Designing a nanobody against a TlpA family disulfide reductase

The target is a TlpA family protein disulfide reductase from Actinomycetota: MHRRAIAVTTLVGCLLAACSSGKASPFFIRLSGRMPAVSGTTLLGESFGSADYTGKIVVVNFWNYDCPPCRQEQPVLQADWASLRSKGVSFVGVMFVGGVPAWPGDQAAARAYLQQFGVTYPVLVDDHSSIARSFAIQGIPTTVIADGNGQLRFRVLGRVRSGQLEQLINELG

The starting nanobody, numbered sequentially along its chain, is: DVQLQESGGGLVQAGGSLRLSCAASGSISGFWAVGWWRQAPGKEREFVARIKQDGTIKLADSVKGRFTISIDSAENTLALQMNRLKPEDTAVYYCFAFTWRFYWGQGTQVTVSS

The structures here are computed rather than measured, so every effect on binding is a prediction.

Round 1 makes K58S in CDR2, which gives a better predicted binder and becomes the incumbent. Lys58 lies against target Trp103, and serine keeps that contact with a much shorter side chain. The contacts do not explain the gain, though a long, positively charged residue may be a burden here.

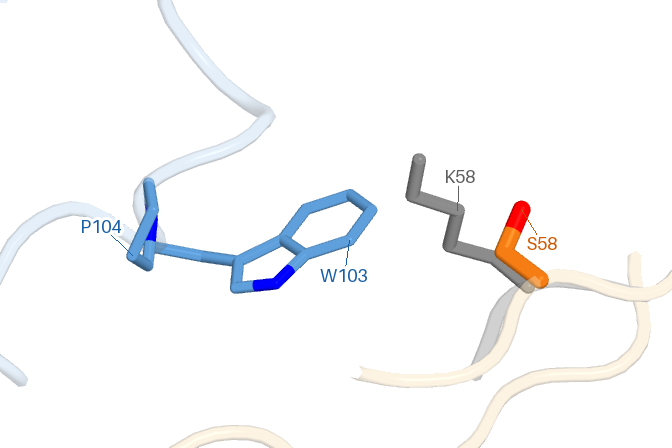
K58S beside target Trp103 and Pro104, with the old side chain in gray, the new one in orange and target residues in blue. The close-ups each come from a single predicted structure, whose polar contacts are dashed; the text counts only contacts that most of the models share.

Round 2 tries R101E in CDR3, a large predicted loss. Arg101 only grazes target Phe96, Gln138 and Gly139, yet with glutamate the nanobody cannot be placed reliably on the target. The charge reversal may be responsible, but those light contacts reveal no charged partner. Arg101 stays.

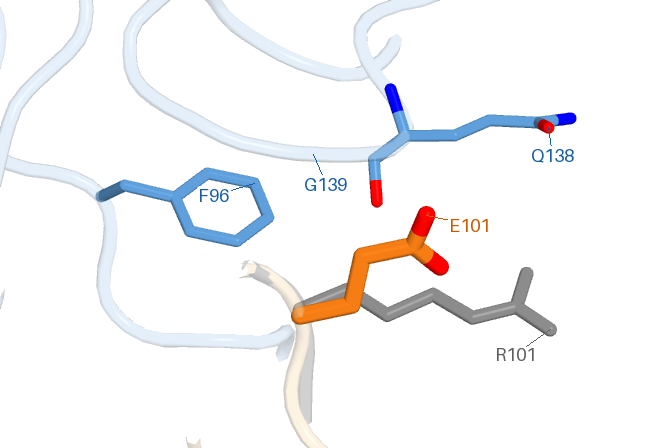
R101E laid onto the earlier design's pose, near target Phe96, Gln138 and Gly139.

In round 3, Q53L in CDR2 leaves predicted binding about the same and is not kept. Leucine, like glutamine, just brushes target Pro68, so the added hydrophobicity seems to find little to bury. Elsewhere, binder Trp100 loses its packing against target Gly139, with no evident net cost.

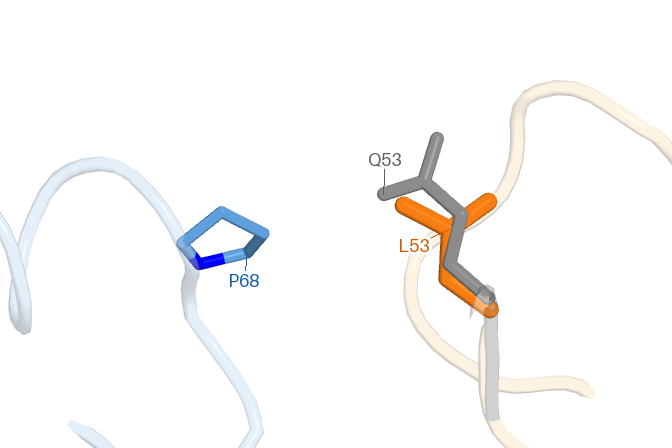
Q53L next to target Pro68.

Round 4 combines A33S+K52R+F102Y, and the result is predicted to bind better. In CDR1, Ser33 is as marginal a neighbor of target Asp66 as alanine was. In CDR2, Arg52 preserves the lysine's packing and salt bridge with Asp66 and adds a hydrogen bond to target Tyr65. In CDR3, Tyr102 covers the same target loop as the phenylalanine, at Phe96, Val97 and Gly98. Arginine's broad, hydrogen-bonding head is a plausible source of the gain, but no change is tested alone. All three pass into the incumbent.

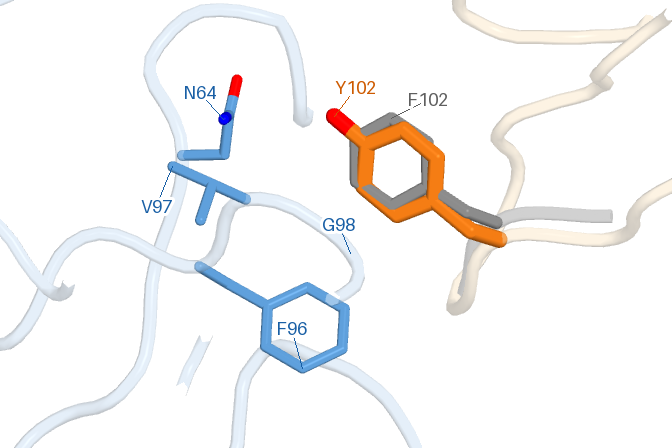
F102Y among target Asn64, Phe96, Val97 and Gly98.

Round 5, R50Q+Y102Q, is predicted to destabilize the complex severely and is dropped. In the incumbent, CDR2's Arg50 forms salt bridges with target Asp66 and Asp106 and a hydrogen bond with Tyr65, while binder Tyr102 rests on the Phe96 loop. Glutamine supplies neither the charge nor the ring, and no dependable binding mode emerges. Either loss could be to blame.

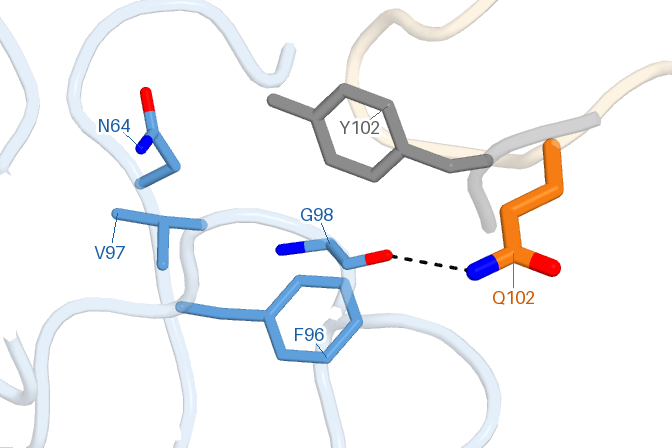
Y102Q with target Asn64, Phe96, Val97 and Gly98.

With W32Y+R52Y, round 6 yields a much poorer predicted binder, so the incumbent stands. Trp32 in CDR1 spans a nonpolar patch made of target Cys67, Pro68, Pro69 and Ile140. Tyrosine offers a smaller ring there, and at binder position 52 it cannot replace the salt bridge to target Asp66. The variant's placement is too uncertain to read new contacts from, and the two effects cannot be separated.

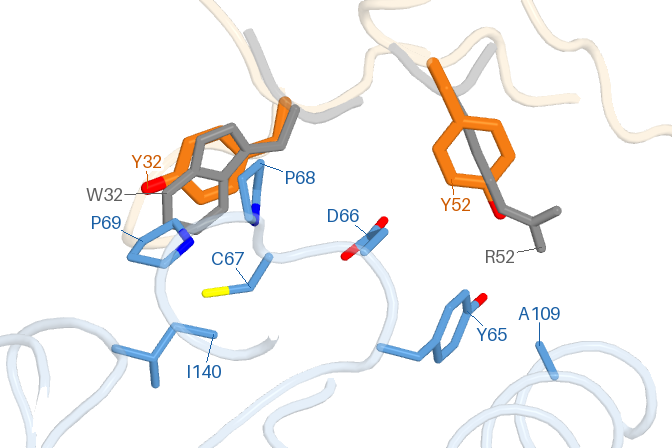
W32Y+R52Y with target Tyr65 through Pro69, Ala109 and Ile140.

Round 7 tests W32Y+Y102L, which is predicted to bind far worse and is discarded. Tyr32 still sits on target Cys67, Pro68 and Pro69, but trades packing against Ile140 for a hydrogen bond to its backbone. Binder Leu102 keeps target Gly98 and reaches Val100 while giving up Phe96 and Val97.

The effects spread. Framework Glu44 loses target Pro101 and His128, and binder Arg50 loses its hydrogen bond to target Tyr65 while gaining contact with Trp103. This suggests that shrinking both aromatic residues shifts how the whole nanobody sits.

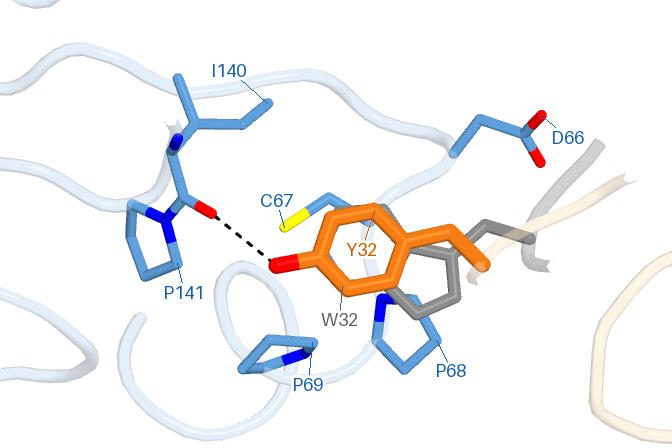
W32Y with target Asp66 through Pro69, Ile140 and Pro141.

Round 8 makes R52D alone, and the predicted loss is large. Arg52 pairs with target Asp66 and hydrogen-bonds to Tyr65, whereas the aspartate variant finds no convincing fit. A short acidic side chain probably both forfeits the salt bridge and repels Asp66. The incumbent keeps its arginine.

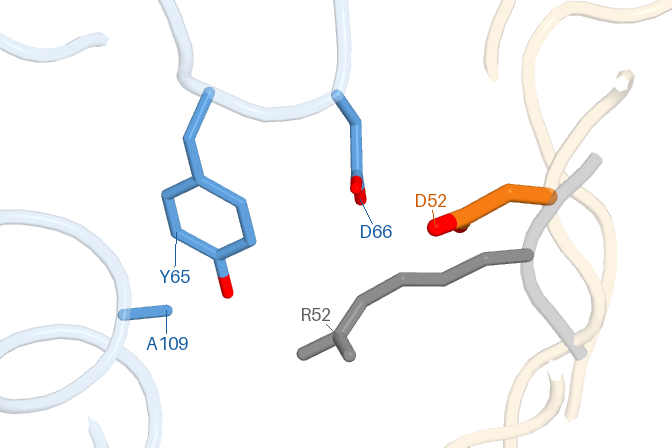
R52D near target Tyr65, Asp66 and Ala109.

In round 9, R50F is predicted to destabilize the complex greatly and is set aside. Phenylalanine can reproduce neither Arg50's salt bridges to target Asp66 and Asp106 nor its hydrogen bond to Tyr65, and the modeled complex becomes ill-defined. Binder Arg52 is still present, so one arginine apparently cannot cover for the other on this acidic surface.

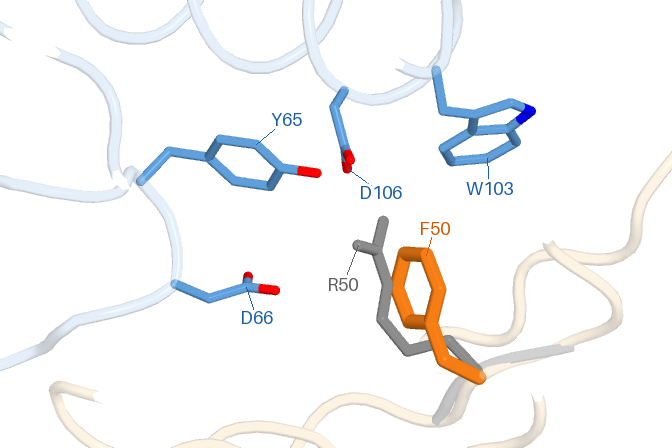
R50F laid onto the earlier design's pose, with target Tyr65, Asp66, Trp103 and Asp106.

Round 10 brings Q53L+D54G+W100G, a poorer predicted binder that is not carried forward. In CDR2, position 53 still skims target Pro68, and position 54 has no consistent partner before or after. In CDR3, Gly100 keeps the main-chain hydrogen bond to target Ile140 but loses the tryptophan's packing on Pro69, Ile140 and Pro141. Since Q53L made little difference earlier, suspicion falls on the glycines, which may loosen their loops. How much the lost packing matters is unresolved.

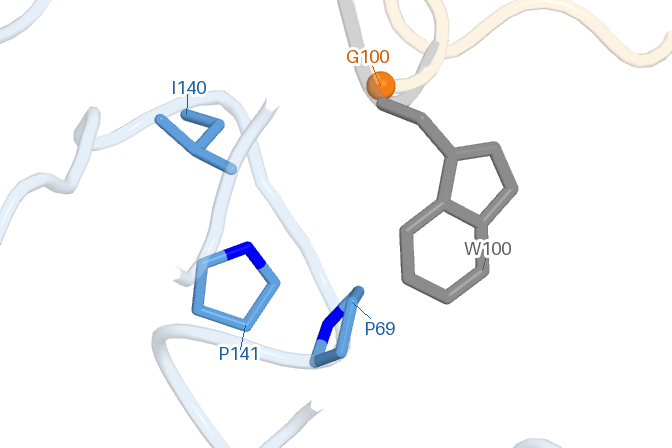
W100G beside target Pro69, Ile140 and Pro141.

Round 11 tries W32K, and the nanobody is predicted to bind far worse. The indole's contacts with target Cys67, Pro68, Pro69 and Ile140 give way to an uncertain orientation. A flexible, charged lysine is presumably a poor substitute for a flat ring against prolines, and Trp32 is retained.

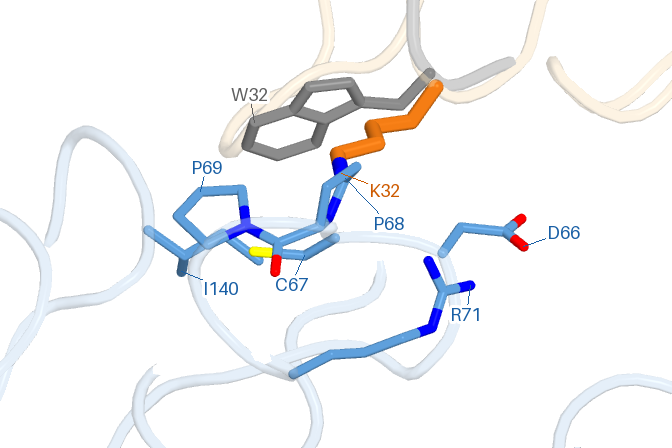
W32K laid onto the earlier design's pose, with target Asp66 through Pro69, Arg71 and Ile140.

W32V, in round 12, is a large predicted loss and is rejected. Valine is nonpolar, but probably too short to stretch from the target's prolines to Ile140 as tryptophan does, and no reliable interface forms. Hydrophobicity alone seems insufficient here.

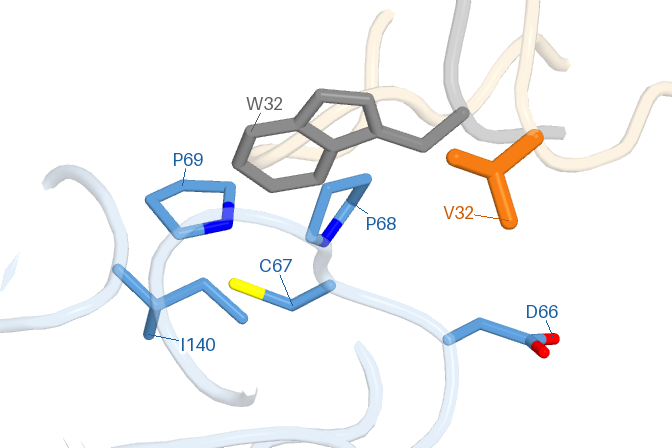
W32V facing target Asp66 through Pro69 and Ile140.

Round 13 tests W32L+F98W and gives a much poorer predicted binder, leaving the incumbent in place. Phe98 in CDR3 fits among target Asn64, Asp66, Phe96 and Ile140, sharing that isoleucine with binder Trp32. Leucine may underfill one site while tryptophan crowds the other, but without a trustworthy arrangement of the chains, neither idea can be checked.

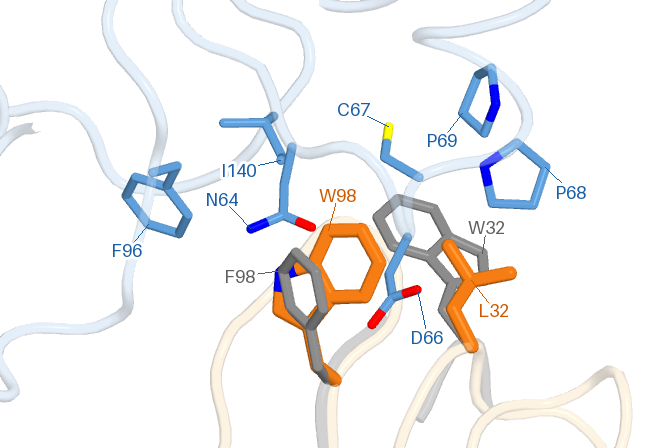
W32L+F98W laid onto the earlier design's pose, with target Asn64, Asp66 through Pro69, Phe96 and Ile140.

Round 14, S58D+W100R, is predicted to stabilize the complex, and both changes enter the incumbent. Asp58 touches target Trp103 more lightly than serine did. Binder Arg100 gives up the packing on target Pro69, Ile140 and Pro141 but holds the main-chain hydrogen bond to Ile140. These thinner contacts do not explain the gain, and neither change can be credited alone. Tryptophan is evidently dispensable at position 100 in this setting, which makes lost packing a less convincing account of round 10.

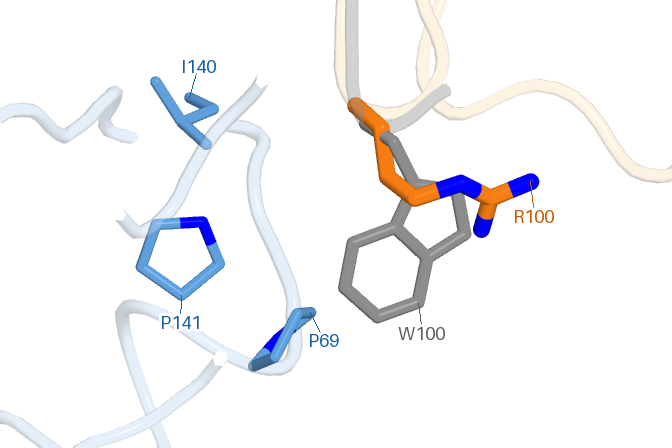
W100R beside target Pro69, Ile140 and Pro141.

Round 15 makes R52Y+F98Q+Y102G, which is predicted to bind far worse and is not adopted. It removes the charge that pairs with target Asp66, the ring lodged among target Asn64, Asp66, Phe96 and Ile140, and the ring covering the target's Phe96 loop. The variant has no well-defined position on the target, and the damage cannot be apportioned among the changes.

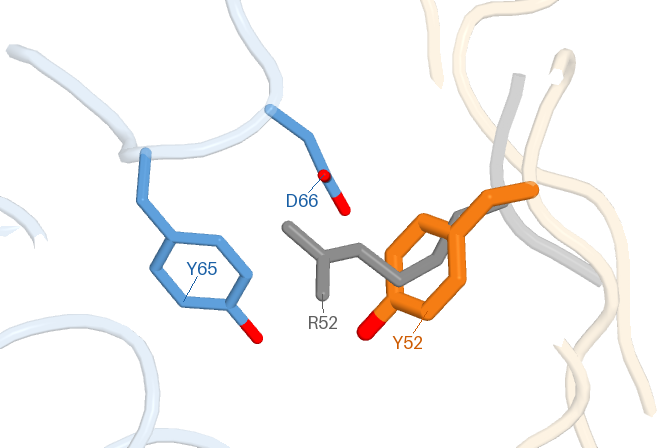
R52Y near target Tyr65 and Asp66.

The best design overall is the incumbent from round 14, a far better predicted binder than the starting nanobody, from which it differs by A33S+K52R+K58D+W100R+F102Y. Its modeled interface is confident, and its sequence is: DVQLQESGGGLVQAGGSLRLSCAASGSISGFWSVGWWRQAPGKEREFVARIRQDGTIDLADSVKGRFTISIDSAENTLALQMNRLKPEDTAVYYCFAFTRRYYWGQGTQVTVSS

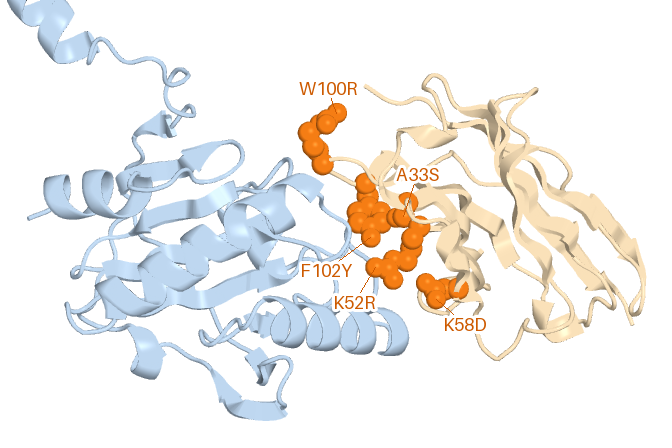
The whole final complex, with the target in pale blue, the binder in pale orange and the side chains that differ from the start as orange spheres.

The predictions favor a binder that meets the target's acidic residues with positive charge and covers the neighboring nonpolar surfaces with rings. Binder Arg50 and Arg52 converge on target Tyr65 and Asp66, with Arg50 also reaching Asp106. Position 32 is best served by tryptophan, broad enough to span the target's Cys67, prolines and Ile140. Binder Phe98 and an aromatic residue at 102 extend the packing to the Phe96 loop, although the evidence for both comes from combined changes. Arginine is favored over glutamate at binder position 101, for reasons the contacts leave unclear.

Binder position 100 bonds to target Ile140 through its backbone with every side chain tried, and arginine there does well together with aspartate at 58. Framework Trp37, Glu44, Phe47 and Trp104 meet the target around Val100, Pro101, Trp103 and His128, but their importance is untested. The predictions argue against shrinking Trp32, removing the positive charge at 50 or 52, reversing it at 101, and, more tentatively, stripping the rings from 98 and 102 or adding glycines to the binding loops.